Q: A phenylalanine lies in a strand beside a methionine-bearing loop on our target, an alkaline metalloprotease from Arsenophonus.

The target sequence is: MTFNSKNSDTNTPISQSYGKKEYKTLGGDGNDILCGREEEINYLSGGKGDDTIYGGNKFDVIAGGDGNDKIYSYGGKDTLIGGKGKDLFIYQSINDSLYSSPDTIMDFETGRDKIDISALSKINGNTIEIKQVNCFSQHKNELIVHCNYNESQNLTSSYLMLDHDGDGQADFQINAFGIINPETDLILF

The starting minibinder is: MRKLVEALEDDEVIIKLIRENGDLYLYYADNEDGEFKPLIDGKVSSEKLVDVFRKNPEKIFKIKF

In silico complex, binder last:
């Protein structure tokens, strides 16, 4: 996969940080495809246009920018910013946002942004429906979505947790600032 | 100008990222009783936000939405 950008910026690492390389790239204008590096800390911005952005397996910071962006954060504890527009956060594996190291979507906009976890309905080649519940009951693919409003700070935060293997404990979690409305904002199948 | 790094390091400073008409803006107040003022002129681009977080990874969650 090659990077597509209107500017001449390359995907050459900008700096090293404490024995890890970091990778920074900017898409600029136009509908770009940005690919992070699998084993580096990625700092990616799509810029303007409808962009598709792939992270890596480390602690990435990814901003969609303006437009309707698709973000595949991949593994690691990632910081995600959808930006302006209708943005889609796509998760293909439990490892993309482990309960022990969850992603945070910093600016989730209910009714406009969506989180797509439909790939997680496949377990060992079988389809097991992701069902929203209030409490885990040791069935596979039970999903809890919770929103908390802090009146003193006028701050809303949300999380979603999935018990993928049915042991009664979450395996997967996504945090967000903003409201996650499971009726409108999730793609489960 | 109140510098972004100075605001991030001062525990009394409150920093908010506010969405107005789809665009994002950084505001700050010198304390809980202070008025909110722009921390960055105009809307904050996704490029600027990513750069702020890259340079200040331990302070990402000081910025509230």
């Amino acid at each position: 996969m090659t990077f597509n950008s209107k500017n001449s910026d390359t995907n050459t690492p900008i700096s090293q940080s404490y024995g890890k390389k970091e990778y920074k790239t900017l898409g600029g204008d136009g509908n770009d495809i940005l690919c992070g590096r699998e084993e580096e800390i990625n700092y990616l911005s799509g810029g303007k246009g409808d962009d598709t952005i792939y992270g890596g397996n480390k602690f990435d910071v990814i901003a969609g920018g303006d437009g309707n962006d698709k973000i595949y954060s991949y593994g690691g504890k990632d910081t995600l910013i959808g930006g302006k527009g209708k943005d889609l956060f796509i998760y293909q594996s439990i490892n993309d946002s482990l309960y022990s190291s969850p992603d945070t979507i910093m600016d989730f906009e209910t009714g406009r942004d969506k989180i797509d976890i439909s790939a997680l309905s496949k377990i060992n080649g079988n389809t097991i429906e992701i069902k929203q519940v209030n409490c885990f009951s040791q069935h596979k693919n039970e999903l809890i979505v919770h929103c908390n409003y802090n009146e003193s700070q006028n701050l809303t935060s949300s999380y979603l947790m999935l018990d993928h293997d049915g042991d009664g404990q979450a395996d997967f979690q996504i945090n967000a600032f903003g409201i996650i409305n499971p009726e409108t904002d999730l793609i489960l199948f | 100008m109140r510098k972004l790094v100075e605001a991030l390091e001062d525990d009394e400073v409150i920093i908010k990222l506010i969405r107005e008409n789809g665009d994002l803006y950084l505001y700050y107040a010198d304390n809980e009783d202070g008025e909110f003022k722009p921390l960055i002129d105009g809307k904050v681009s996704s490029e600027k936000l990513v750069d702020v977080f890259r340079k200040n990874p331990e302070k990402i969650f000081k910025i509230k939405f």

What kind of evidence do we have?

A: Every structure and binding effect here is computed, not measured. Each mutant of the binder is compared with the reference, the best design so far.

Q: The binder's helical Glu47 rests against target Leu26. What about glutamate 47 to arginine?

A: It is predicted to be deleterious. No reliable pose emerges, but a positive charge may sit poorly near target Lys24.

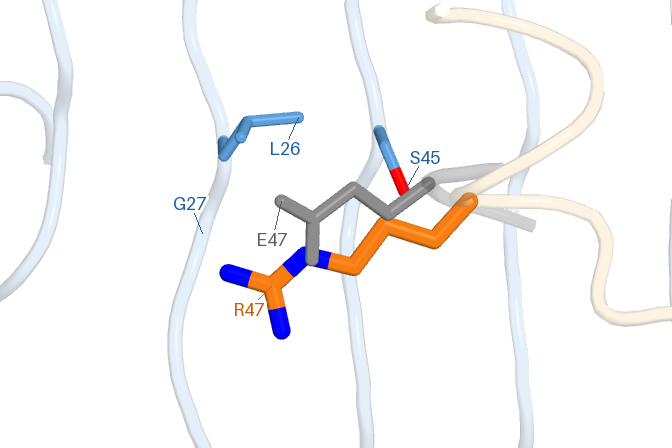
Glutamate 47 to arginine near target Leu26 and Ser45, with the old side chain gray, the new one orange and target residues blue. Each close-up shows one of several predicted models, with close polar atoms joined by dashes; some don't hold up in repeat predictions, and the text doesn't count them.

Q: And phenylalanine 53 to valine with arginine 54 to leucine? In the helix, Phe53 covers target Val61, Thr79 and Ile81, while Arg54 pairs with target Glu22 and lies against Tyr43, near Lys24.

A: The mutant ranks lower and cannot be placed confidently. Lost hydrophobic bulk, the lost salt bridge or both could be responsible.

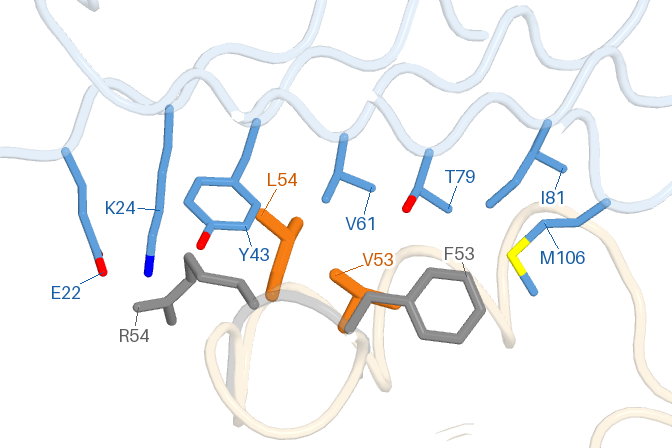
Phenylalanine 53 to valine and arginine 54 to leucine, with target Glu22, Tyr43, Val61 and Ile81.

Q: The binder's terminal Phe65 contacts target Met106 and Phe177. How does phenylalanine 65 to methionine fare?

A: Predicted affinity falls, and the pose is uncertain. A flexible chain probably replaces a flat ring poorly here.

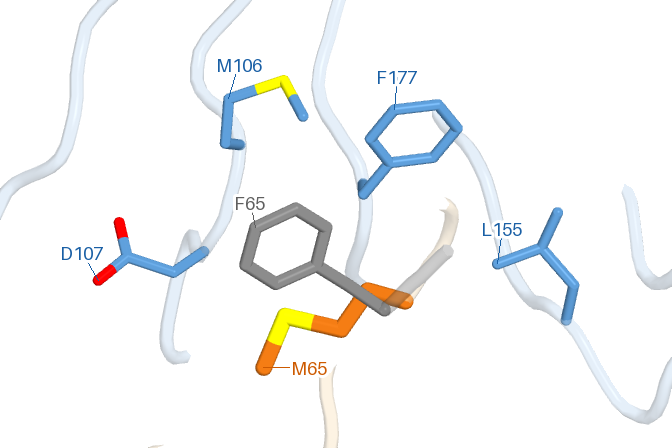
Phenylalanine 65 to methionine beside target Met106 and Phe177.

Q: Ile63, in the same loop, only grazes target Met106. What about isoleucine 63 to valine?

A: It is predicted to be neutral, so the reference stands. The binder shifts, and Val63 meets target Leu155 and Phe177. Target Met106 trades binder Phe61 and Phe65 for Leu17, so gains and losses may cancel.

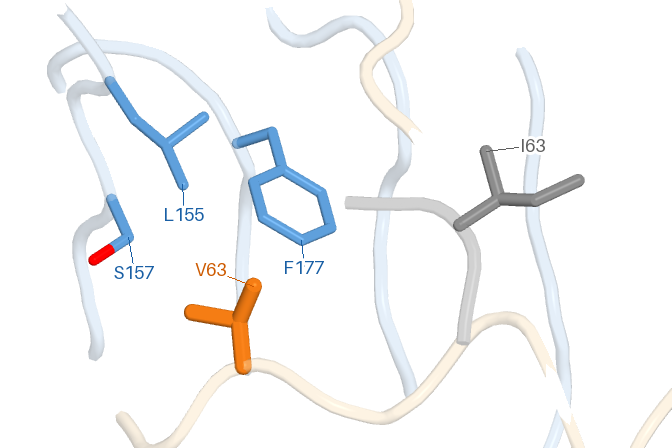
Isoleucine 63 to valine near target Leu155 and Phe177, with the old binder laid onto the new pose.

Q: What of arginine 19 to glutamate with lysine 43 to arginine? From its strand, Arg19 forms salt bridges with target Asp107 and Glu109 and hydrogen bonds to the backbone of Gly83 and Asp107. Lys43 brushes target Asp66.

A: The calculation disfavors the pair and finds no dependable pose. Glutamate facing an acidic loop is the likelier cause, though neither substitution is isolated.

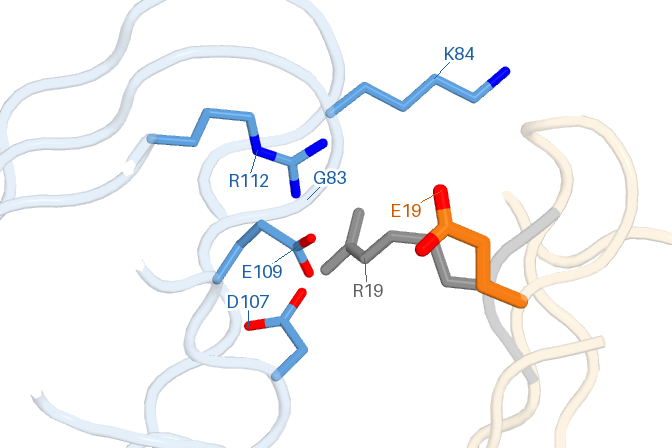
Arginine 19 to glutamate near target Gly83, Asp107 and Glu109.

Q: Returning to Glu47, against target Leu26, what does glutamate 47 to aspartate do?

A: Predicted affinity rises, making this the reference. Asp47 keeps the Leu26 contact and hydrogen bonds to target Ser45, including through backbone, although binder Val50 leaves target Val61. The shorter acid seems well placed for the serine in this pose.

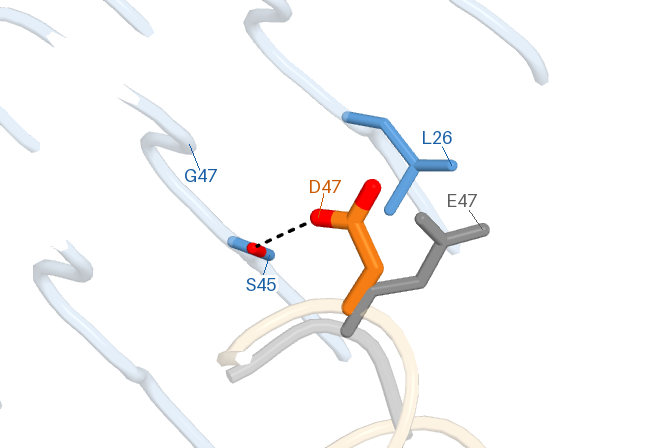
Glutamate 47 to aspartate beside target Leu26 and Ser45.

Q: And glutamate 6 to glutamine with tyrosine 27 to lysine? Neither strand residue touches the target consistently.

A: The mutant ranks higher, and both substitutions carry forward. The new residues also lack lasting contacts, though binder Ser46 gains a hydrogen bond to the backbone of target Gly47. The contacts do not clearly explain the result.

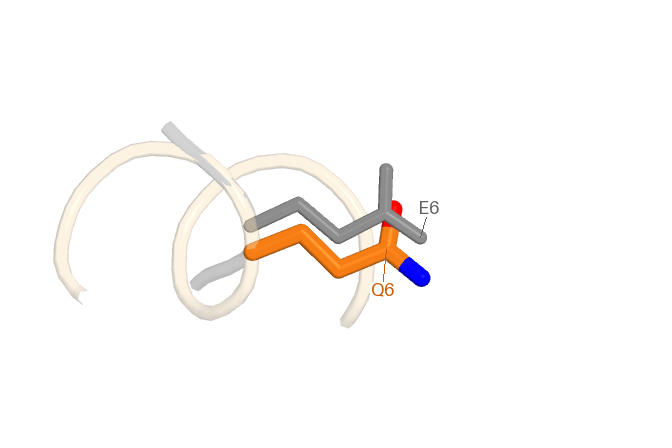
Glutamate 6 to glutamine, with no target residue close enough to draw.

Q: What about aspartate 30 to glutamate with aspartate 47 to glutamate? Asp30 has no stable target contact, and Asp47 engages target Leu26 and Ser45.

A: Together they are predicted to be strongly beneficial, giving a new reference. Glu30 stays clear of the target. Glu47 retains Leu26 and the backbone hydrogen bond to Ser45, and reaches target Lys24 for a salt bridge.

The pose shifts, bringing binder Leu4, Val5 and Gln6 onto target Leu155, Asp107 and Met106, respectively, while binder Lys43 and Leu49 leave target Asp66 and Ile81. Neither substitution earns sole credit, and since aspartate ranked higher earlier, the preferred acid may depend on context.

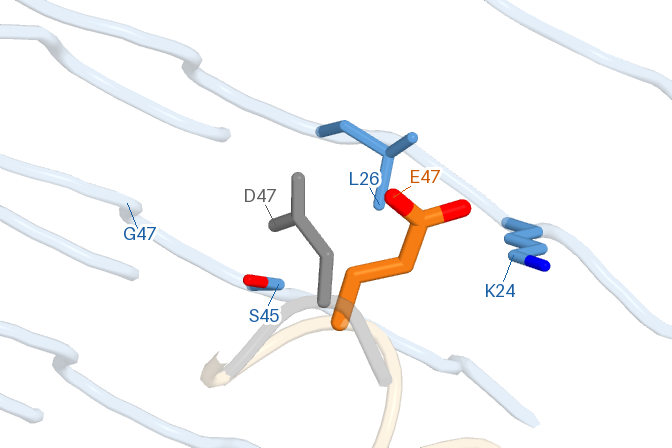
Aspartate 47 to glutamate with target Lys24, Leu26 and Ser45.

Q: Binder Gln6 now lies on target Met106 and Phe177, and Ser46 hydrogen bonds to target Ser45. What follows from glutamine 6 to isoleucine with serine 46 to threonine?

A: Predicted affinity falls sharply. Ile6 keeps only Met106, Thr46 meets target Gly65 instead of bonding to Ser45, and binder Glu47 loses its salt bridge. Either branched side chain might disturb the fit.

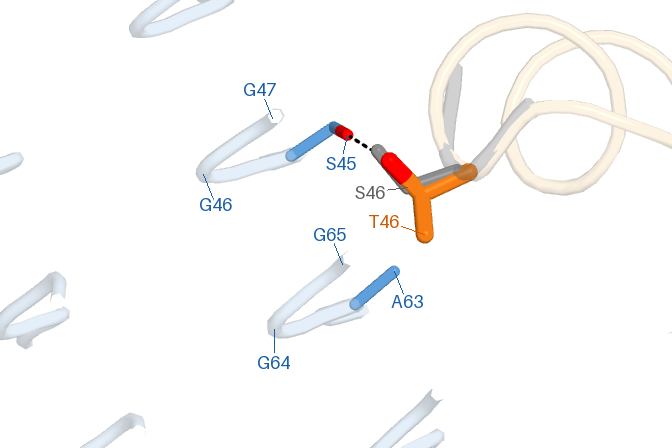
Serine 46 to threonine near target Ser45, Ala63 and Gly65.

Q: And glutamine 6 to leucine with arginine 54 to leucine? Gln6 has those same partners, while Arg54 touches target Ile14 and Tyr43 and pairs with Glu22.

A: This ranks far lower. Leu6 preserves both contacts, and Leu54 lies against target Tyr18 and Tyr43 but cannot form the salt bridge. That loss is a plausible cause, although Leu54 never appears alone.

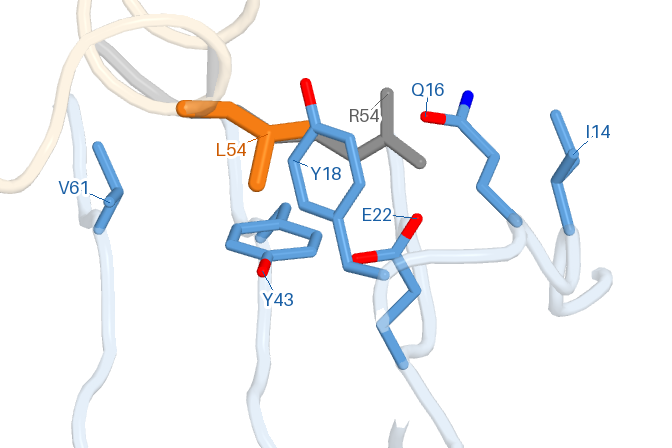
Arginine 54 to leucine among target Tyr18, Glu22 and Tyr43.

Q: What about alanine 7 to leucine with phenylalanine 65 to tyrosine? Ala7 skims target Gln153 and Leu155. Phe65 now nestles among target Thr104, Ser157, Asn175, Ala176 and Phe177.

A: The calculation strongly disfavors them. Leu7 finds no lasting partner, and Tyr65 keeps only Asn175 and Phe177. The hydroxyl may fit badly, but Leu7 could contribute.

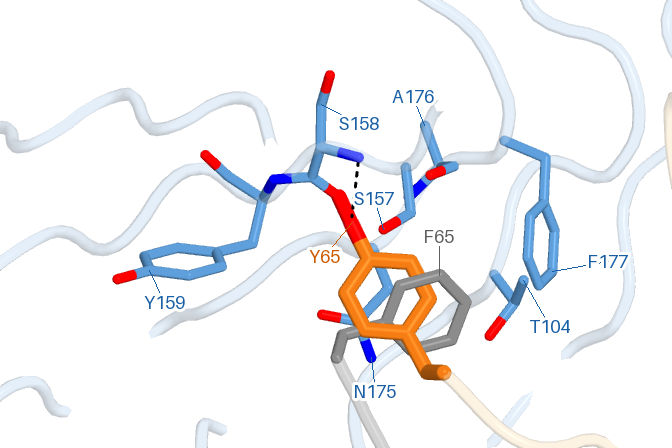
Phenylalanine 65 to tyrosine near target Thr104, Asn175 and Phe177.

Q: Binder Leu4 sits against target Leu155. How does leucine 4 to alanine fare?

A: It is predicted to destabilize the complex greatly. Ala4 merely grazes that region. Despite new contacts nearby, binder Gln6 leaves target Met106, and Arg19 loses its salt bridge to target Asp107. Leucine's bulk probably holds this strand in position.

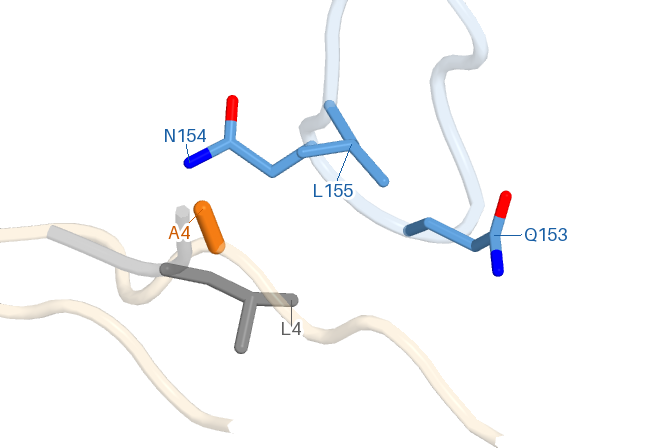
Leucine 4 to alanine beside target Gln153, Asn154 and Leu155.

Q: And aspartate 51 to phenylalanine with phenylalanine 65 to histidine? Asp51 pairs with target Lys24, and Phe65 occupies its niche by target Phe177.

A: The mutant ranks far lower, without a trustworthy pose. Removing a salt bridge and making the terminal ring more polar could each hurt.

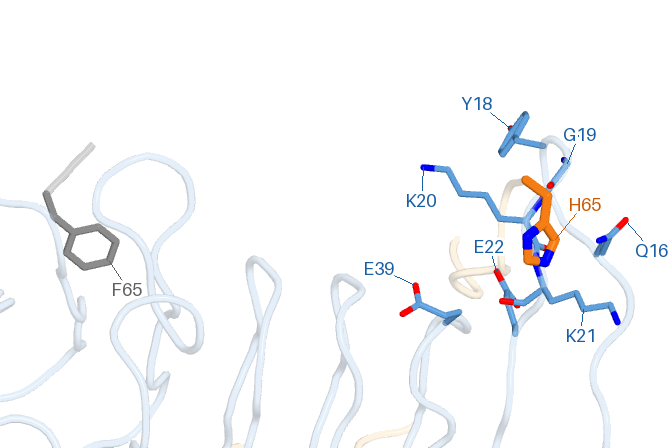
Phenylalanine 65 to histidine, with the mutant laid onto the earlier design's pose and target Gln16, Tyr18 and Glu22 drawn.

Q: What about phenylalanine 65 to leucine alone, in that niche by target Phe177?

A: It is predicted to be strongly deleterious. Leu65 touches target Ser157, Asn175 and Phe177 but loses Thr104 and Ala176. Considering the other replacements, the site seems to prefer a flat, wholly nonpolar ring.

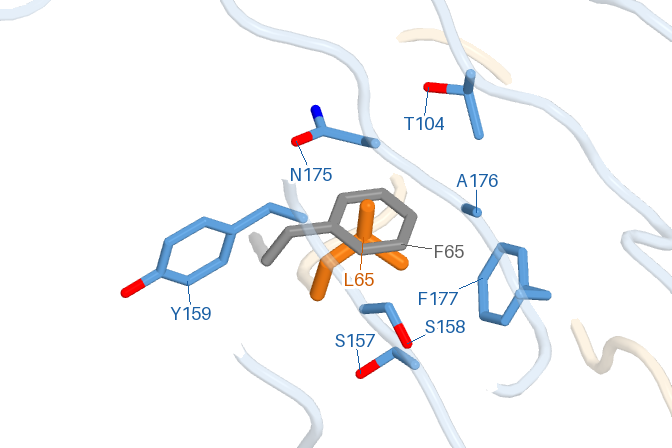
Phenylalanine 65 to leucine among target Thr104, Ser157, Ala176 and Phe177.

Q: The binder's helical Pro57 makes no persistent target contact. What does proline 57 to glutamine do?

A: It is predicted to stabilize the complex and becomes the reference. Gln57 hydrogen bonds to the backbone of target Phe59, probably helped by an amide side chain that proline lacks.

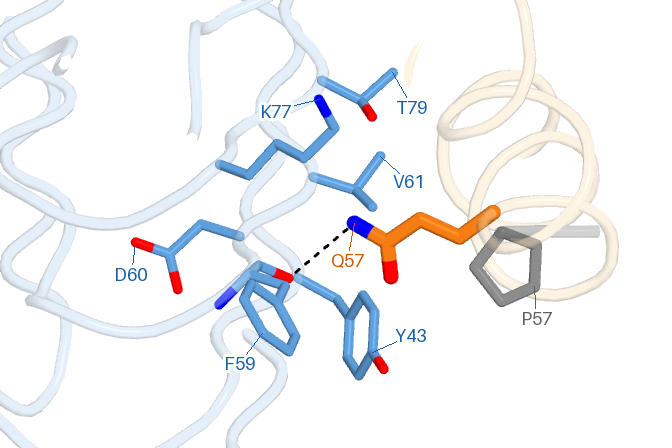
Proline 57 to glutamine near target Phe59, Asp60 and Val61.

Q: Which design is best overall?

A: That one, which ranks far above the start and has a confidently predicted interface. It carries Gln6, Lys27, Glu30 and Gln57, with Glu47 restored.

Its sequence is: MRKLVQALEDDEVIIKLIRENGDLYLKYAENEDGEFKPLIDGKVSSEKLVDVFRKNQEKIFKIKF

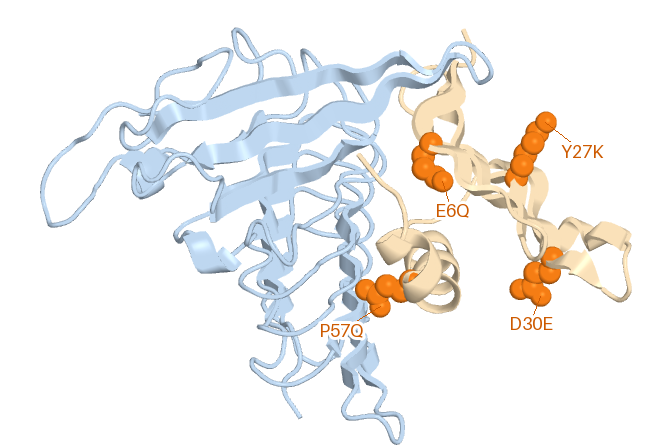
The final complex, with the target pale blue, the binder pale orange and side chains differing from the start as orange spheres.

Q: What does this target want from a binder?

A: The predictions favor phenylalanine at binder position 65 against target Phe177, and leucine at 4 against target Leu155, each supported by single substitutions. In the modelled interface, hydrophobic Val50 and Phe53 cover the target's strands, and Gln6 lies on target Met106.

They also favor complementary charges: Arg19 toward target Asp107 and Glu109, Arg54 toward target Glu22, and acids at 47 and 51 toward target Lys24. Polar Ser46 and Gln57 supply hydrogen bonds. Support for positions 6, 19, 46, 51, 53 and 54 comes only from paired substitutions and contacts.

The predictions argue against reversing those charges, trading salt bridges for hydrophobic contact, shrinking Leu4 or replacing Phe65.